# Substitutions in a nanobody against a Rhodococcus DUF3263 protein

The most distinctive residue of the site was an arginine on a target helix, whose positive charge met a pair of aspartates from the starting binder. The target was a DUF3263 domain-containing protein from Rhodococcus, and the binder was a 116-residue nanobody (VHH).

Target sequence: MTTEDQEFIDFATKWLPFGGGDEYILPQFGVTPYTFYLRLHTLLQSRPTLGLGLTAKRKLAEACAAKLSQRSRRASELV

Starting nanobody: EVKLVESGGGLVQPGGSLRLSCAASGSVTFKHNVGWYRQTPGKQRDLVADIVLEDYINYGDSVKGRFTISRDNTKNTVYLQMNSLKPEDTAVYYCYGVGDDDNDYWGQGTQVTVSS

Predicted complex (target, then binder):
């Protein structure tokens, strides 16, 4: 597990209880929120994560899926 | 040139079933967001069902329990099985996907009409 992986986990743990902090993702990590949540979800599924119990992992994974689902709904509004 | 192509729409009686298919017609494969939306005239597109991250499935409240979304990654195809159809399901159904090129794609739509 890399330092960047831990930074993704720390950021999500801090902000997802408050609805996310999505506007800070691009400045801090150089990726879109979509890419951020995709990478975070992959990390949660494939790696033991420091300091996270099973419940916390599940909550984060579900929050990632919810954020990724927003893309299609936002796209539907633009048509 | 990449297009999403829907098929399987048509006219069906209330209580009937239809199965919609959606396939990409180019070199783009669907990433982690695929789904179906529907639209009636004068209204915005409403979520029918989507699959996120291969196994997170969402349904619109009005179709839960009656419709089933699935995908076949080997065929780059998304399906919508529609059972117990009602007149209020009448709409144009649009396929949606996010490609591996990180772009949104919409199909041209297929008409589903449920009428006695």

All structures, and the direction of every change in binding, came from computation and were not checked by experiment. Numbering is sequential along each chain and follows no antibody scheme.

## Phenylalanine in place of Tyr56, isoleucine in place of Asn58

Predicted affinity increased with these two CDR2 substitutions. Tyr56 had hydrogen-bonded to target His41 and rested against His41, Glu62 and Ala65, whereas phenylalanine, lacking the hydroxyl, kept only Ala65. Position 58 went from grazing target Ser69 and Arg73 to grazing Ser69 alone.

Elsewhere, binder Asn33 and Asp50 gained hydrogen bonds to target Ser72, while binder Tyr37 lost its bond to that serine and Asp50 its bond to target Ser69. This rearrangement may have helped, but neither substitution could be credited alone. Both were carried forward.

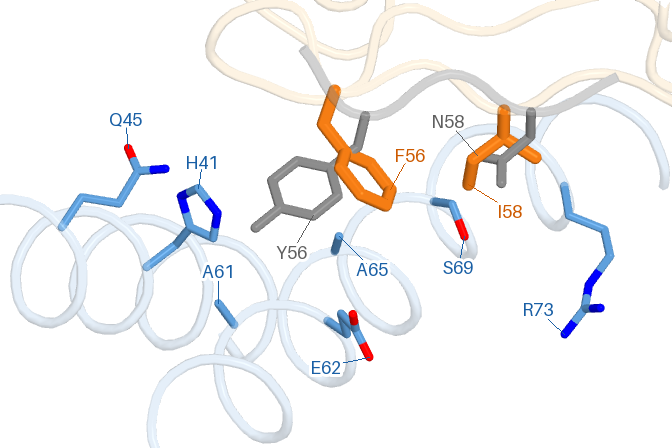
Phenylalanine in place of Tyr56 and isoleucine in place of Asn58, with old side chains gray, new ones orange, and target residues including His41, Ala65 and Ser69 blue. Only one of the repeated predictions is pictured each time, with dashes for its possible hydrogen bonds; a bond that most other predictions lack is treated as absent in the text.

## Tyrosine in place of Asp50, histidine in place of Asp104

This pair was predicted to be strongly deleterious. In the best design so far, Asp50 in CDR2 hydrogen-bonded to target Ser72, and Asp104 in CDR3 formed a salt bridge with target Arg71. The variant could not be placed reliably on the target. Exchanging either small carboxylate for a ring could have been responsible.

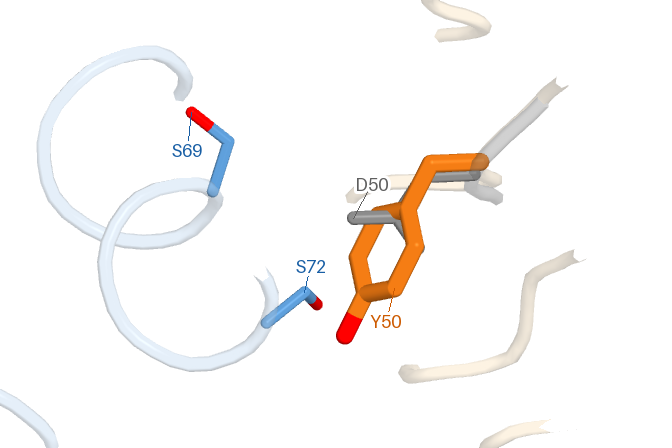
Tyrosine in place of Asp50, overlaid on the earlier pose beside target Ser69 and Ser72.

## Aspartate in place of Leu53, tryptophan in place of Glu54

Predicted affinity fell sharply when these CDR2 neighbours changed. Leu53 had lain against target His41 and Leu68, while Glu54 had no lasting partner. No dependable complex emerged. A charge beside the target's leucine may have been costly, as may the bulk of tryptophan.

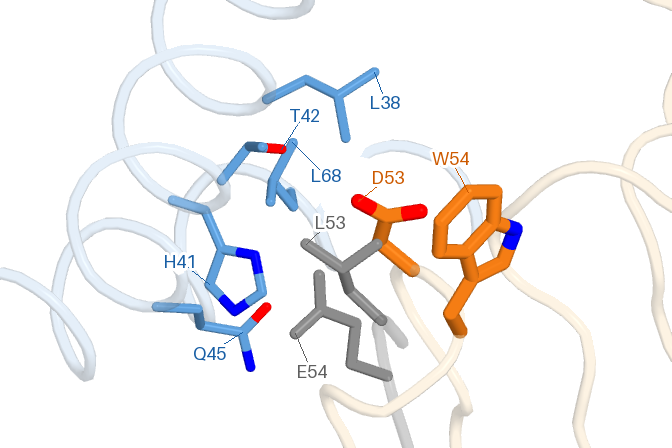
Aspartate in place of Leu53 and tryptophan in place of Glu54, with target Leu38, His41 and Leu68.

## Isoleucine in place of Val34, valine in place of Leu53

Together, these substitutions were predicted to be beneficial. Position 34 in CDR1 made no stable target contact before or after. At position 53, the shorter valine stayed against target His41 but no longer reached Leu68. The contacts did not explain the gain. Both substitutions joined the best design so far.

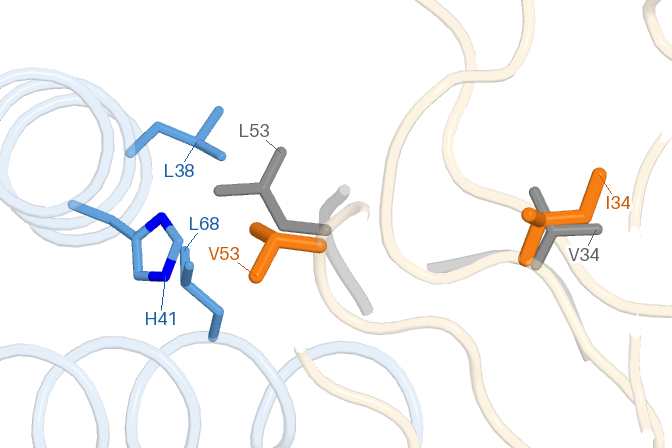
Isoleucine in place of Val34 and valine in place of Leu53, with target Leu38, His41 and Leu68.

## Tyrosine in place of Asp104

This single substitution caused a large decrease in predicted affinity. Asp104 had paired with target Arg71, and with tyrosine there the binding arrangement became uncertain. A neutral ring cannot supply a salt bridge, so the position probably needed its negative charge, its small size, or both. The earlier histidine variant fitted that reading.

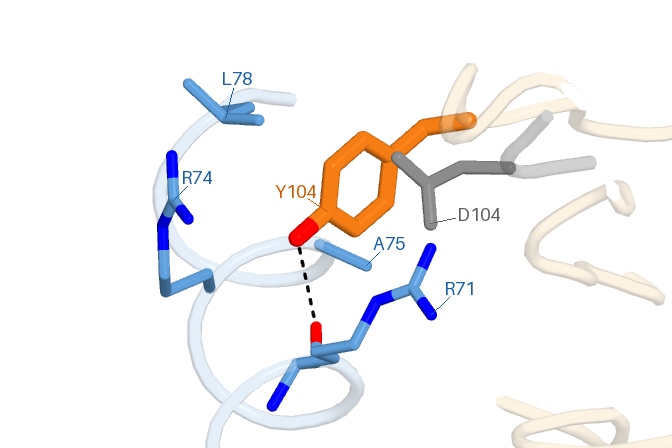
Tyrosine in place of Asp104, near target Arg71, Arg74 and Ala75.

## Serine in place of Asn33, threonine in place of Val52

The variant was predicted to bind far more weakly than the best design so far. Asn33 in CDR1 had hydrogen-bonded to target Tyr34 and the Leu68 backbone, and Val52 in CDR2 had sat against target Ala65, Leu68 and Ser69. The new contacts could not be established. Serine may have been too short to span the asparagine's partners, or threonine too polar for a largely hydrophobic patch.

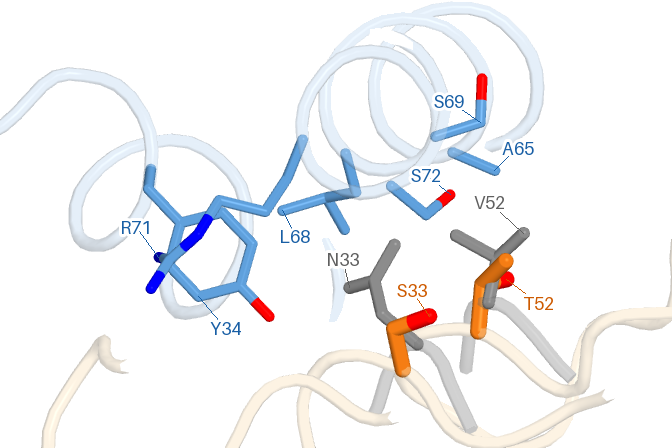
Serine in place of Asn33 and threonine in place of Val52, overlaid on the earlier pose with target Tyr34, Ala65 and Leu68.

## Proline in place of Phe56, alanine in place of Tyr96

Removing these two aromatic rings was predicted to be highly deleterious. In the best design so far, Phe56 touched target Glu62 and Ala65, and Tyr96 in CDR3 covered target Ser72 and Ala75. The variant had no well-defined orientation. Lost packing surface was a plausible cause, and proline may also have distorted CDR2.

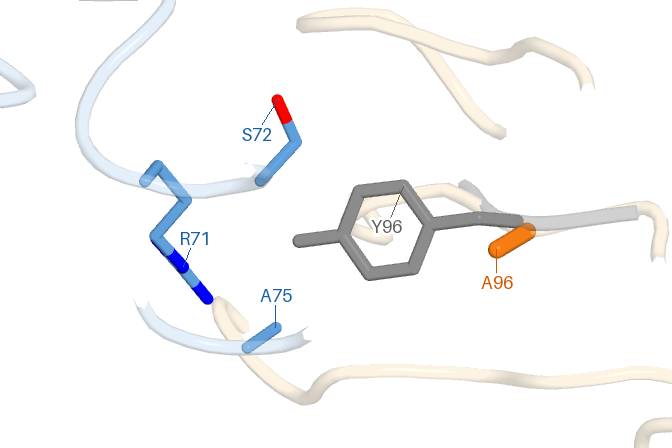
Alanine in place of Tyr96, superimposed on the earlier pose with target Arg71, Ser72 and Ala75.

## Glutamate in place of Asn33, asparagine in place of Asp102

Predicted affinity decreased, and the nanobody was modelled in a different position. Asn33 had bonded to target Tyr34 and Leu68, while Asp102 in CDR3 had held target Arg71 through a salt bridge and a backbone hydrogen bond. Glu33 now bonded to the backbone of target Leu54, Thr55 and Ala56, and Asn102 lay against target Gly51. The new contacts apparently did not make up for the old.

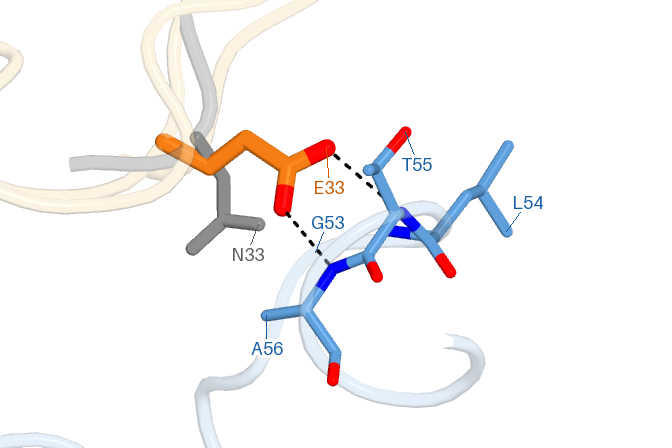
Glutamate in place of Asn33, with the old binder laid onto the new pose near target Gly53, Leu54, Thr55 and Ala56.

## Histidine in place of Asp55, phenylalanine in place of Asp102

A steep drop in predicted affinity followed these substitutions. Asp55 in CDR2 had hydrogen-bonded to target His41, and Asp102 had engaged target Arg71. No trustworthy placement was found. Losing the salt bridge was a likely contributor, although Asp102 was never changed alone.

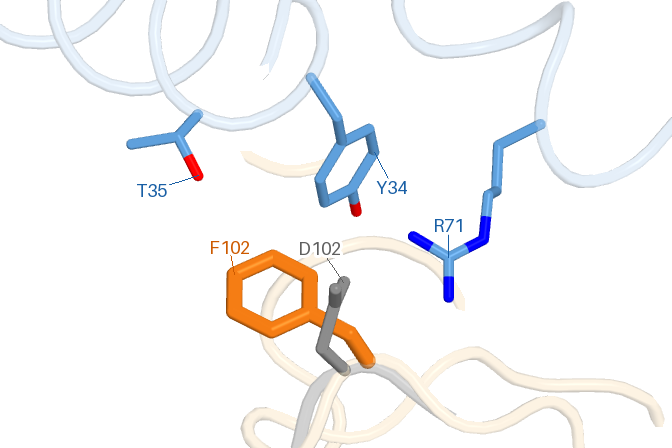
Phenylalanine in place of Asp102, overlaid on the earlier pose with target Tyr34, Thr35 and Arg71.

## Isoleucine in place of Val52

On its own, this substitution increased predicted affinity. Isoleucine met the same target residues as valine: Ala65, Leu68 and Ser69. Both side chains are hydrophobic and branched at the beta carbon, so the extra carbon probably filled the space against the helix more completely. It was carried forward.

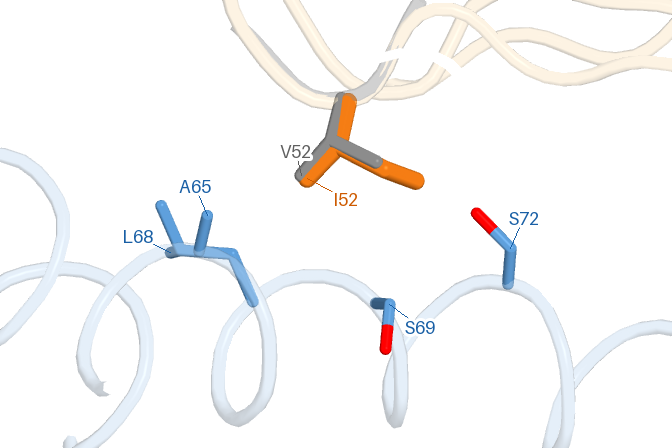
Isoleucine in place of Val52, with target Ala65, Leu68 and Ser69.

## Tyrosine in place of His32, threonine in place of Asn103

The predicted effect of this pair was severely deleterious. His32 in CDR1 had leaned on target Leu38, whereas Asn103 in CDR3 only brushed target Arg71. The new complex was too uncertain to interpret. Tyrosine may have crowded the leucine, but a change in CDR3 shape was also possible.

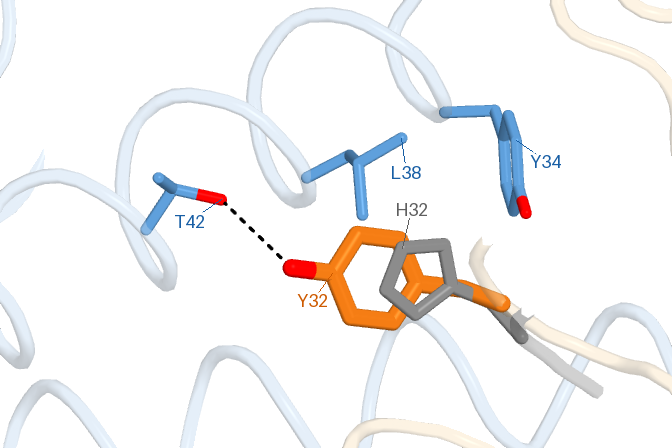
Tyrosine in place of His32, near target Tyr34, Leu38 and Thr42.

## Lysine in place of Ile52, valine in place of Ile58

Here predicted affinity decreased greatly. Ile52 had covered target Ala65, Leu68 and Ser69, while Ile58 scarcely reached Ser69. The variant settled into no convincing binding mode. Burying a charge is costly, which made lysine the likelier cause, though the two effects were not separated.

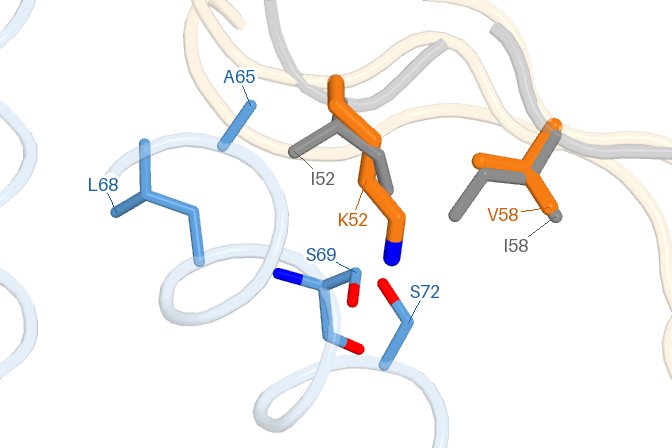
Lysine in place of Ile52 and valine in place of Ile58, overlaid on the earlier pose with target Ala65, Leu68 and Ser69.

## Threonine in place of Ile52, phenylalanine in place of Tyr96

These substitutions were predicted to be very deleterious. Ile52 had packed around target Leu68, and Tyr96 against target Ser72 and Ala75, but their replacements could not be located with confidence. Both variants with threonine at position 52 fared badly, suggesting a need for a nonpolar side chain, although each carried a second substitution.

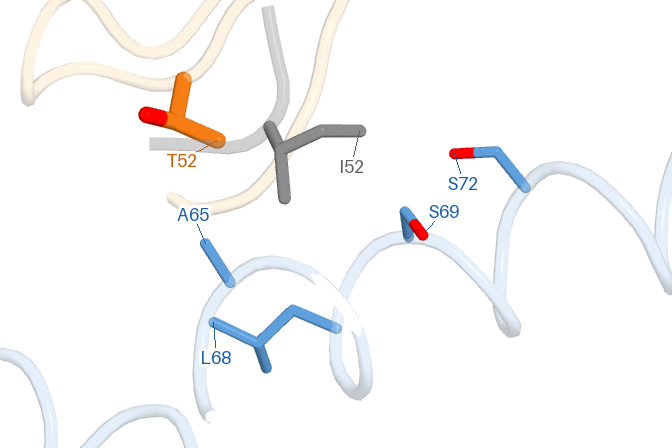
Threonine in place of Ile52, superimposed on the earlier pose with target Ala65, Leu68 and Ser69.

## Lysine in place of Ile58, arginine in place of Tyr96

Adding these two positive charges lowered predicted affinity substantially. Lys58 lost the faint contact with target Ser69. Arg96 gave up the tyrosine's packing on target Ser72 and Ala75 and lay against target Arg71, bonding to its backbone but bringing like charges together. Repulsion may have outweighed that bond. Binder Asn33, Ile52 and Trp106 also lost their respective contacts with target Ser72, Ala65 and Ser76.

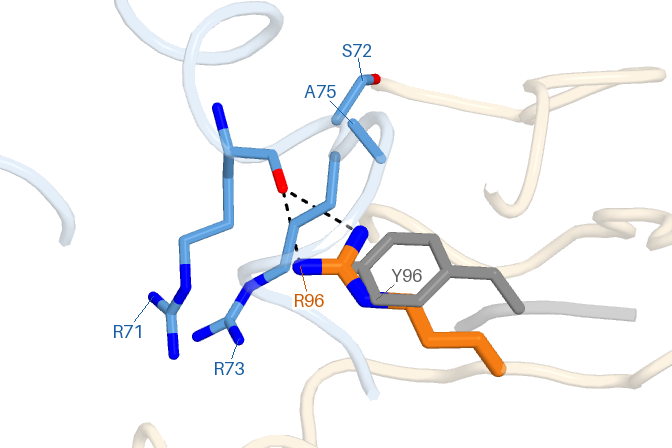
Arginine in place of Tyr96, with target Arg71, Ser72 and Ala75.

## Threonine in place of Asn33

This substitution alone was predicted to be strongly deleterious. Threonine preserved the hydrogen bond and packing with target Tyr34, but lost the bonds to target Ser72 and the Leu68 backbone. The longer asparagine amide, with its separate donor and acceptor groups, seemed able to link partners that a short hydroxyl side chain could not.

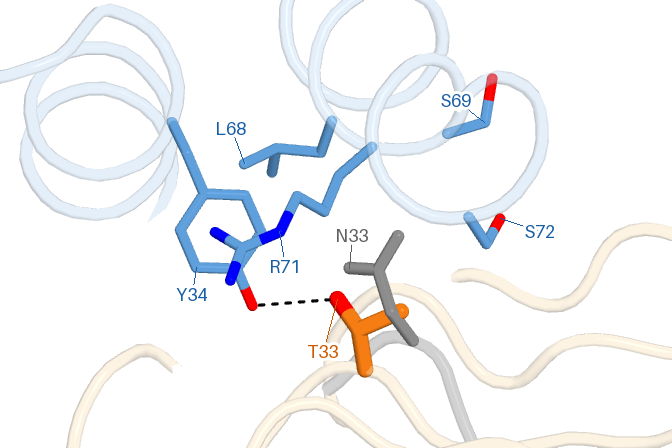
Threonine in place of Asn33, with target Tyr34, Leu68 and Ser72.

## Glutamate in place of both Asp50 and Asp104

Lengthening both acids produced a large decrease in predicted affinity. Glu50 still bonded to target Ser72, and Glu104 kept the salt bridge to target Arg71 while adding packing against it. Target Ser72 gained a hydrogen bond from binder Tyr37 and lost the one with binder Asn33. These modest shifts did not fully explain the loss, but the result suggested that length mattered at one or both positions.

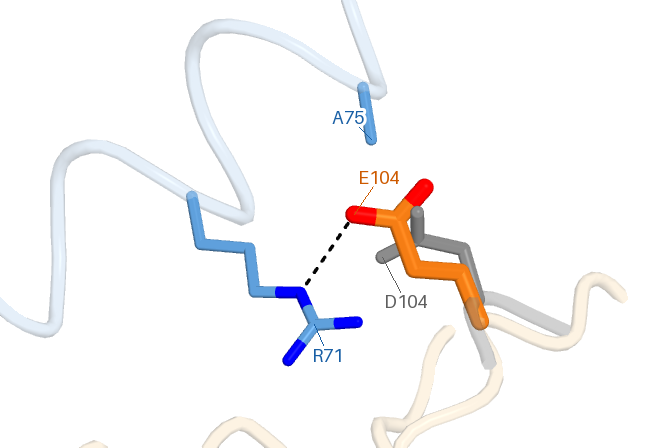
Glutamate in place of Asp104, beside target Arg71 and Ala75.

## Glycine in place of Ile52, histidine in place of Phe56

Predicted affinity was far lower for this variant. Both original residues had touched target Ala65, and Ile52 had also reached target Leu68 and Ser69. No clear binding geometry remained. Glycine has no side chain to pack and histidine is more polar than phenylalanine, so the patch probably lost its hydrophobic cover.

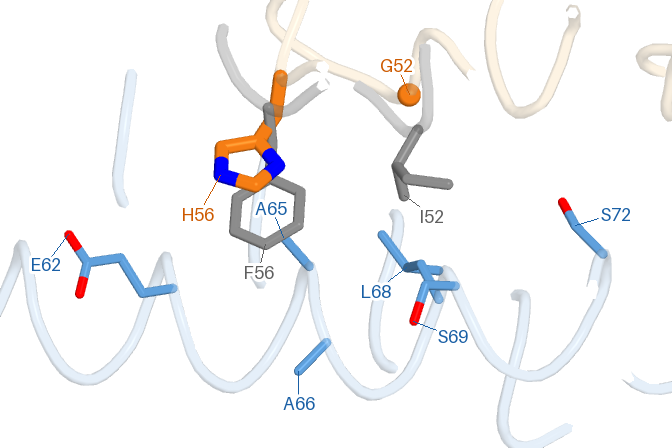
Glycine in place of Ile52 and histidine in place of Phe56, overlaid on the earlier pose with target Glu62, Ala65 and Leu68.

## The resulting design and what the target wanted

The best design overall carried isoleucine in place of Val34, Val52 and Asn58, valine in place of Leu53, and phenylalanine in place of Tyr56. Its predicted affinity was far higher than that of the starting nanobody, and its interface was modelled with moderate confidence.

Final nanobody: EVKLVESGGGLVQPGGSLRLSCAASGSVTFKHNIGWYRQTPGKQRDLVADIIVEDFIIYGDSVKGRFTISRDNTKNTVYLQMNSLKPEDTAVYYCYGVGDDDNDYWGQGTQVTVSS

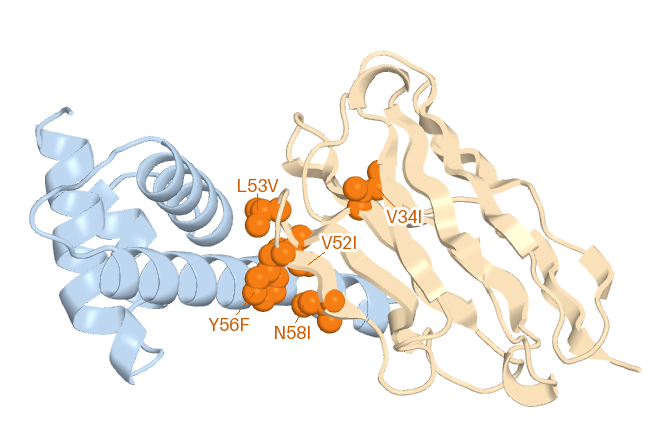
The whole final complex, with the target pale blue, the binder pale orange, and side chains that differ from the start as orange spheres.

The predictions favored aspartates at binder positions 102 and 104 to meet target Arg71, asparagine at 33 to link target Tyr34, Leu68 and Ser72, and aspartate at 50 to bond with that same serine. In CDR2 they favored hydrophobic packing, most clearly isoleucine at 52 against target Ala65 and Leu68. Binder Val53 and Phe56 also touched the target, but were supported only as parts of paired substitutions.

Binder His32 and Tyr96 supplied ring contacts, and every pair that replaced either was predicted to be deleterious. Binder Tyr37, Arg45, Val98 and Trp106 completed the interface but were never varied.

The predictions argued most directly against tyrosine at 104 and threonine at 33. With less certainty, they disfavored a positive charge beside target Arg71, a polar residue or glycine at 52, and lengthening the acids at 50 and 104 together.